# A nanobody interface on a Chloroflexota cytochrome c

The binder covers a largely helical surface of a cytochrome c from Chloroflexota, where histidines, methionines, tryptophans and acidic side chains lie among short loops. The target sequence may represent one domain of the protein. All structures and binding outcomes here come from computation, not from measurement.

Target sequence: MLLLACTRGGSTAASAPSEVERGGQLYVANCQTCHGGPTGGGMMDIPPPHNSNGHTWHHSDCQIVEIVLDGPGQMGEMMRRMMGAPGGAPQMPAFRGQLAEADVRAVLAFIRTWWTPEQQEWQARVTRQAC

Starting design, a nanobody (VHH) of 120 residues: EVQLVESGGGLVQAGGSLRLSCAASGFTFSLYEMTWYRQAPGKEREWVAAISDDGMIAYADSVKGRFTISRDNSKNTVYLQMNSLKPEDTAVYYCNVYIEVGRFFDFDYWGQGTQVTVSS

Numbering is sequential along each chain, without an antibody scheme. The binder's CDR3 lies across the target's H55, H59 and the stretch from Q63 to M83. CDR1, CDR2 and the framework meet target N53, H58 and the helix bearing E118 and W122. Each step modifies the current lead, meaning the best design so far, and every change is in the binder.

## The CDR3 loop

R103K, in CDR3, leaves predicted binding about the same, and the starting design remains the current lead. The arginine forms salt bridges with target E66 and D70, whereas lysine only grazes E66 and I67. Those bridges may contribute little, or new hydrogen bonds elsewhere, including one from binder E100 to target H59, may compensate.

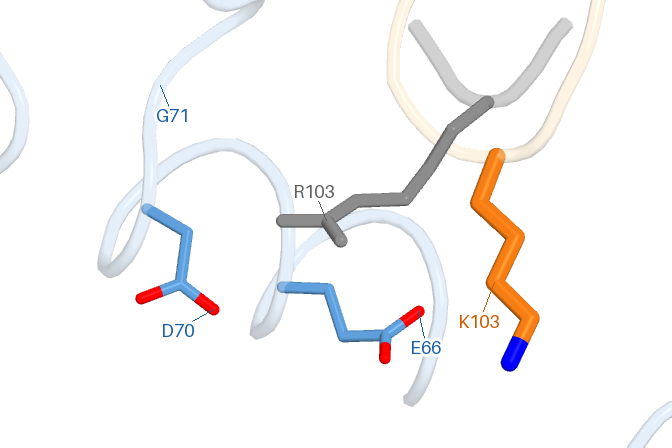
R103K near target E66, D70 and G71, with the old side chain in gray, the new one in orange and target residues in blue. These views use one predicted model apiece and draw its polar contacts as dashes; the discussion ignores those that don't recur across predictions.

Together, Y98F and F105M in CDR3 are predicted to strengthen binding, and both enter the current lead. Without its hydroxyl, the ring at 98 keeps target H55 and trades H59 for H58. Methionine at 105 retains target G76 and R80 but gives up M79 and M83, while binder D106 gains contact with target H55. The loop may settle more comfortably, though neither change can be credited alone.

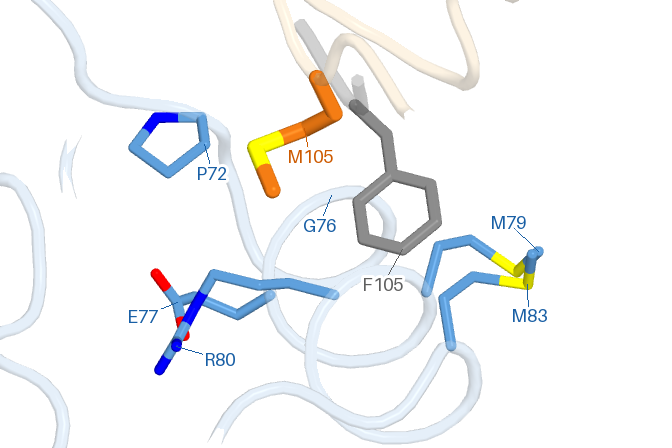
F105M among target P72, G76, M79, R80 and M83.

With N96T, at the base of CDR3, predicted binding is much weaker, so asparagine stays. It only brushes target H55, and threonine makes no lasting target contact. The contacts do not explain so large an effect; asparagine may help support the loop's shape.

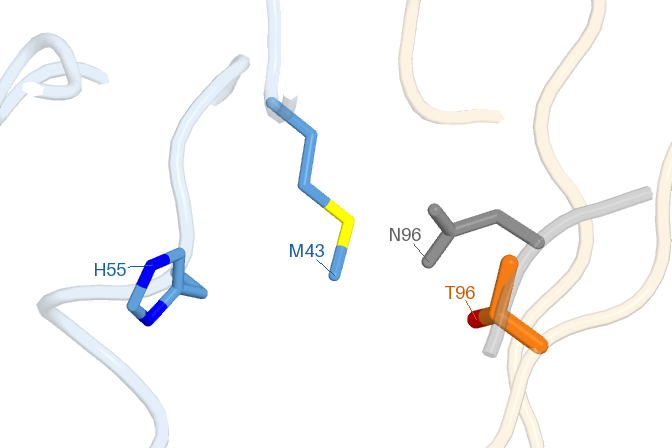
N96T near target M43 and H55.

## Around the target's W122 helix

A design combining E33K in CDR1 with S52M in CDR2 is predicted to bind far more weakly and is dropped. In the current lead, binder E33 hydrogen-bonds to target H58, and both original residues rest against target W122. The variant cannot be placed reliably on the target. Charge reversal, added bulk or both could be responsible.

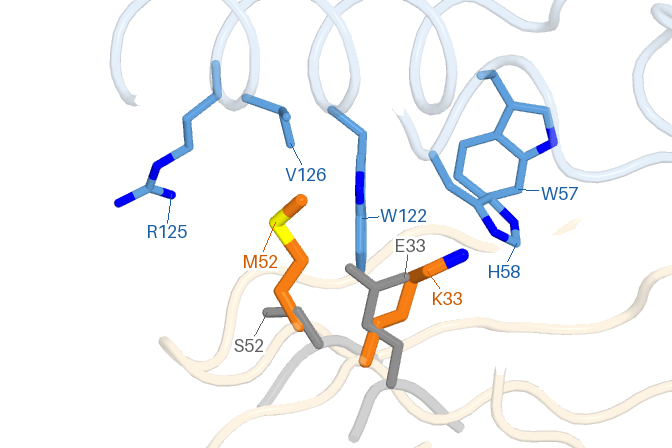
E33K and S52M beside target W57, H58, W122 and R125.

A50V in CDR2 and F98T in CDR3 are together predicted to weaken binding sharply, and neither is kept. Valine adds target W57 to alanine's contact with W122, but binder E33 loses its own contact with W122. Threonine hydrogen-bonds to target H55 in place of the ring's packing against H55 and H58. Crowding at 50 and lost aromatic surface at 98 are both plausible causes.

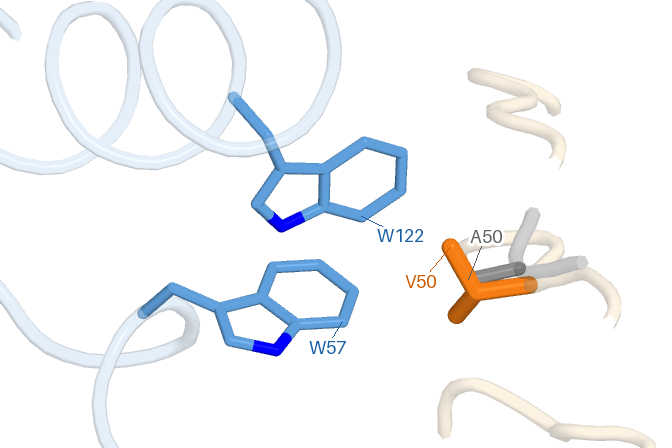
A50V beside target W57 and W122.

Predicted binding is stronger with Y59R in CDR2, which joins the current lead. The backbone hydrogen bond to target E118 persists, and the arginine side chain adds a salt bridge to the same glutamate. This charge pairing is the likeliest explanation, although new packing elsewhere, such as binder D61 against target T116, may help.

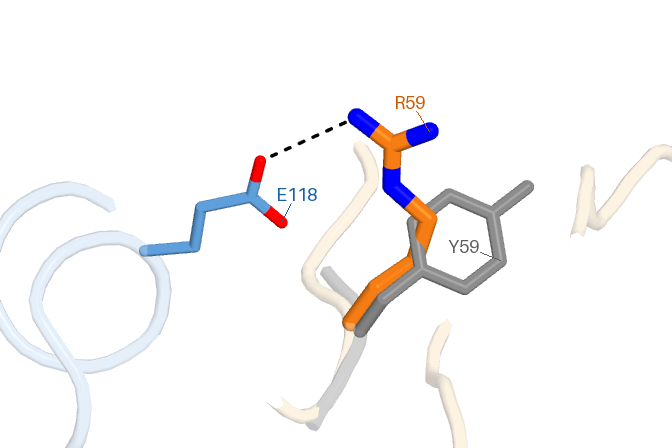
Y59R beside target E118.

## CDR3 and CDR2 along the target's helices

F104L, in CDR3, makes little difference to predicted binding and is not adopted at this step. Phenylalanine lies against target I67, G71 and P72, while leucine keeps I67 and turns toward H59, Q63 and I64. Binder R103 takes over the contact with P72, so one nonpolar arrangement appears to replace a comparable one.

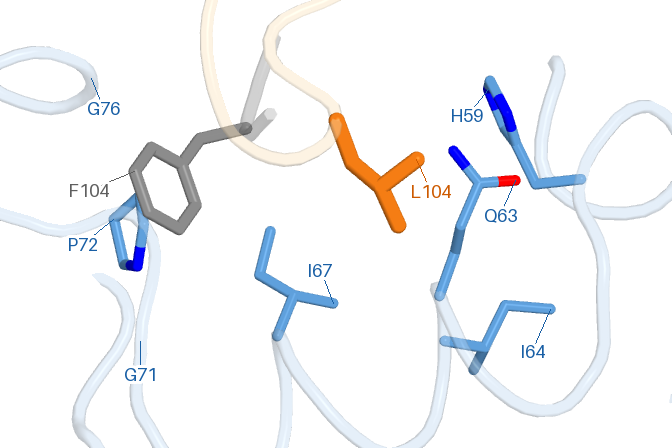
F104L among target H59, Q63, I64, I67, G71 and P72.

Pairing I57V in CDR2 with R103E in CDR3 is predicted to weaken binding, leaving the current lead in place. Either side chain at 57 makes only marginal contact with target E118 and W122. Glutamate at 103 loses arginine's salt bridge to target E66 and hydrogen bond to the G71 backbone, and puts a negative charge close to E66. Repulsion is a reasonable inference, though the change is not tested alone.

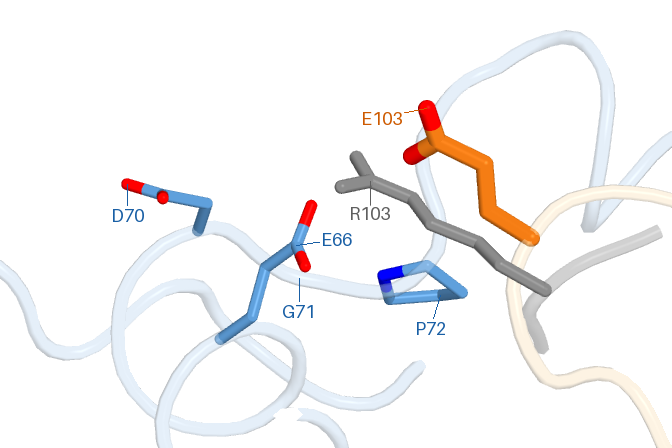
R103E near target E66, D70, G71 and P72.

For F98Y with D108E, both in CDR3, predicted binding is weaker, and the pair is set aside. The restored tyrosine touches target H55 but not H58. Aspartate at 108 packs against and hydrogen-bonds to H55, which the longer glutamate scarcely meets. Binder D106 also loses target H55 and H59, suggesting a looser fit around the histidines.

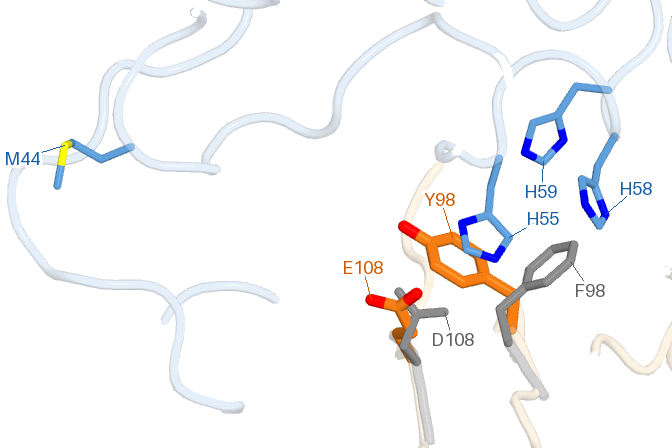
F98Y and D108E near target M44, H55, H58 and H59.

A58R in CDR2, combined with F98L and V101I in CDR3, is predicted to weaken binding greatly, and the design is discarded. In the current lead, binder A58 sits against target W57 and E118, F98 against H55 and H58, and V101 against M79. No dependable bound arrangement emerges for the variant. Arginine may be too large for the alanine's space, and leucine lacks the ring, but the effects cannot be separated.

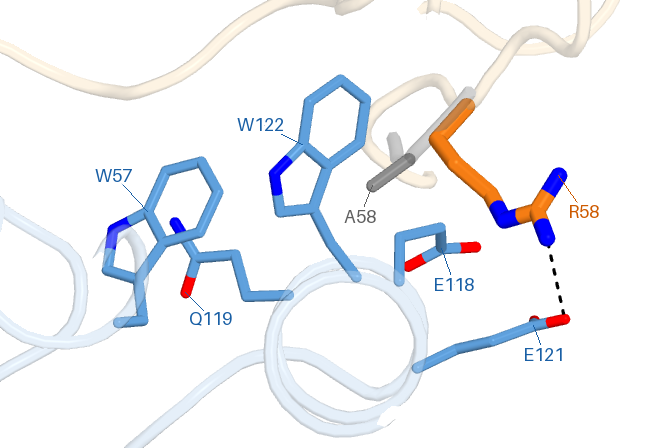
A58R beside target W57, E118, Q119 and W122.

The design carrying F98H and R103L in CDR3 is predicted to bind much more weakly and is not retained. Histidine packs against and hydrogen-bonds to target H55 but misses H58. Leucine cannot reproduce arginine's polar contacts with target E66 and G71, and only skims that region. Binder Y37 also loses target N53, suggesting that the disturbance reaches the framework.

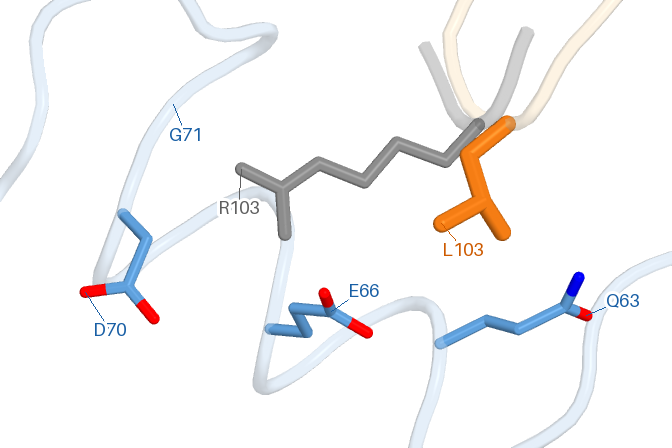
R103L near target Q63, E66, D70 and G71.

With A58S in CDR2 and F107I in CDR3, predicted binding is far weaker, so the current lead stands. Serine introduces a hydroxyl where alanine meets target W57 and E118, and isoleucine removes the ring that rests on target M83. Either could spoil the packing, but the modelled complex is too uncertain to show which.

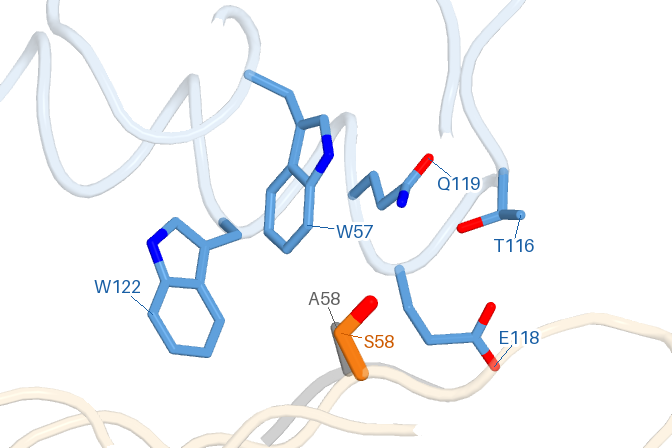
A58S beside target W57, E118, Q119 and W122.

## The target's H55, H58 and H59

F98H on its own is predicted to weaken binding and is dropped. This CDR3 histidine keeps target H55 but loses H58, and binder V101 and D106 lose target M79 and H55, respectively. The larger, less polar phenyl ring seems to fit better. The loss is smaller than when R103L is also present, implying that the leucine carries its own cost.

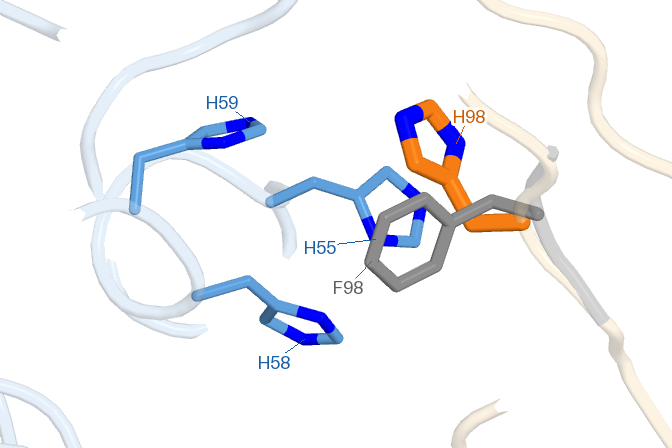
F98H beside target H55, H58 and H59.

D108E alone gives weaker predicted binding, and aspartate stays at this CDR3 position. Glutamate abandons the hydrogen bond and packing with target H55 and lies against M43, while binder D106 again loses target H55 and H59. Because the charge is unchanged, side-chain length probably matters. This change could also account for the loss seen when it accompanies F98Y.

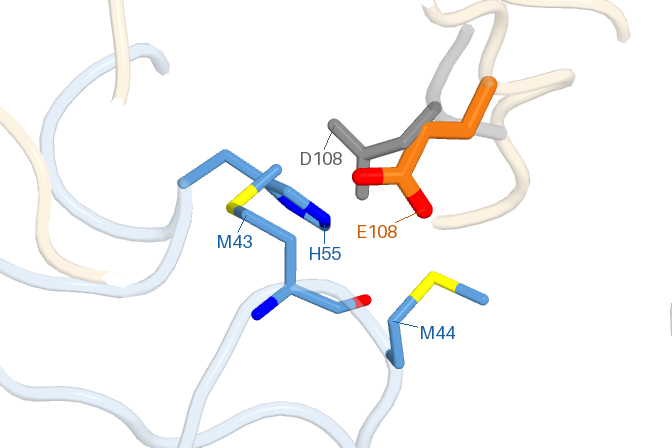
D108E near target M43, M44 and H55.

## The middle of CDR3 and the target's I67

E100T, V101I and F104L, all in CDR3, are jointly predicted to strengthen binding, and all three enter the current lead. Threonine gives up glutamate's hydrogen bond to target Q63 and only grazes H59. Isoleucine keeps the contact with target M79, and leucine again settles against H59, Q63, I64 and I67. Binder F98 gains target H59, while R103 gains I67 and loses its salt bridge to E66.

Since F104L alone has little effect, the gain presumably involves 100, 101 or the combination. Better nonpolar packing and one fewer negative charge near an acidic helix are possible reasons.

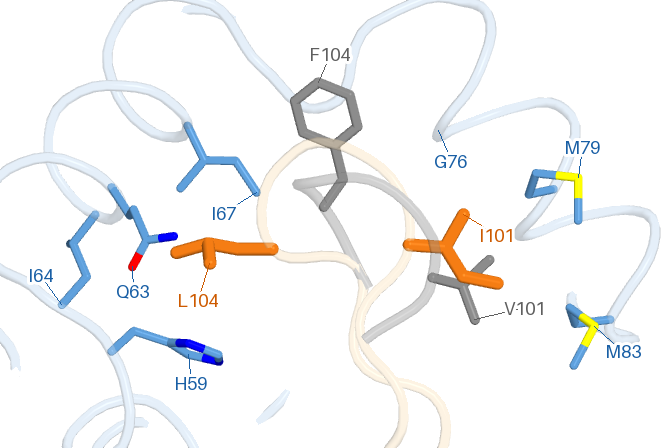
F104L and V101I among target H59, Q63, I64, I67, M79 and M83.

Predicted binding is essentially unchanged by L104I, and the current lead keeps leucine. Isoleucine meets the same target residues, H59, Q63, I64 and I67, so this CDR3 site appears to accept either branching pattern. Binder R103 regains its salt bridge to target E66 with no net benefit.

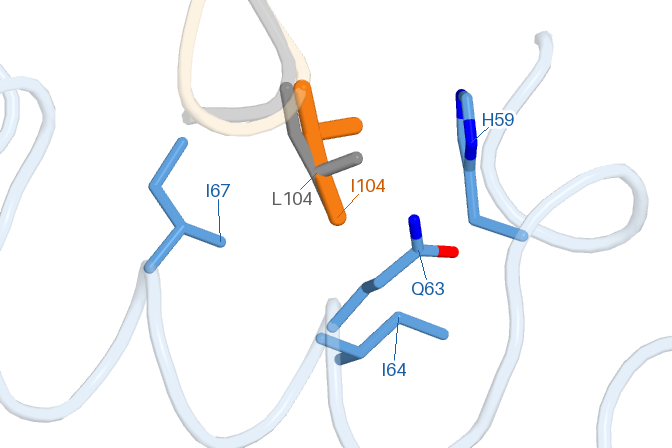
L104I among target H59, Q63, I64 and I67.

N96D together with L104T, both in CDR3, is predicted to weaken binding severely, and neither is carried forward. Aspartate, like asparagine, hardly reaches target H55, but it adds a charge at the loop's base. Threonine keeps target I67 and leaves H59, Q63 and I64 for P72, hydrogen-bonding to its backbone. Either the new charge or the reduced nonpolar packing could explain the result.

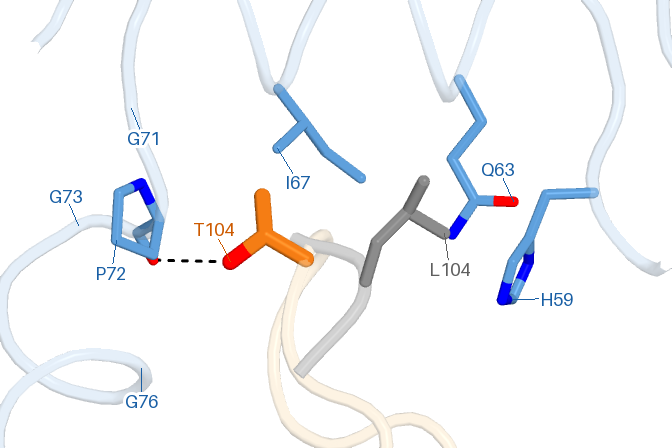
L104T near target H59, Q63, I67 and P72.

## The resulting complex

The best design overall carries Y59R, Y98F, E100T, V101I, F104L and F105M. It is predicted to bind far more tightly than the starting design, and its interface is modelled with confidence.

Final sequence: EVQLVESGGGLVQAGGSLRLSCAASGFTFSLYEMTWYRQAPGKEREWVAAISDDGMIARADSVKGRFTISRDNSKNTVYLQMNSLKPEDTAVYYCNVFITIGRLMDFDYWGQGTQVTVSS

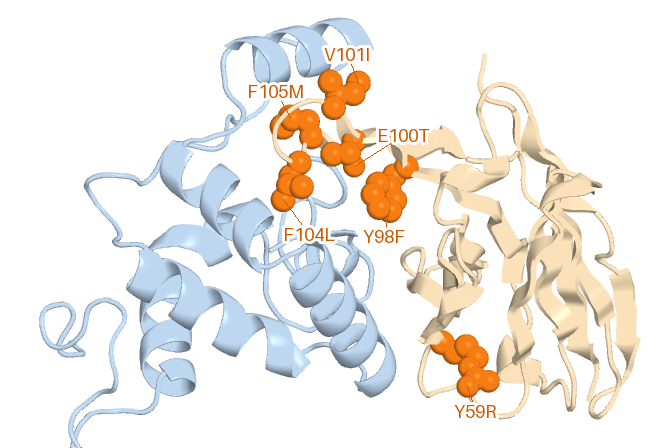
The whole final complex, with the target in pale blue, the binder in pale orange and side chains that differ from the start as orange spheres.

## What the target wants from a binder

Around target H55, H58 and H59, the predictions favor phenylalanine at binder position 98 and the short aspartate at 108, with D106 alongside. They disfavor histidine at 98 and glutamate at 108. Asparagine is preferred at 96 despite its slight contact.

Target I64 and I67 suit a sizeable nonpolar side chain at binder position 104, with leucine, isoleucine and phenylalanine all tolerated. The favored loop also has T100, with I101, M105 and F107 covering target M79, R80 and M83, though their individual contributions are unresolved. At 103, the predictions accept arginine or lysine without requiring a salt bridge, while designs with glutamate or leucine fare worse.

At target E118, the predictions favor a positive charge at binder position 59, alongside K64. Binder Y37 and W47 hold target N53, E33 pairs with target H58, and the small A50, S52 and A58 lie against target W122. Designs that enlarge these small residues or reverse the charge at 33 have much weaker predicted binding, but each includes other changes, so the case for avoiding them is suggestive only.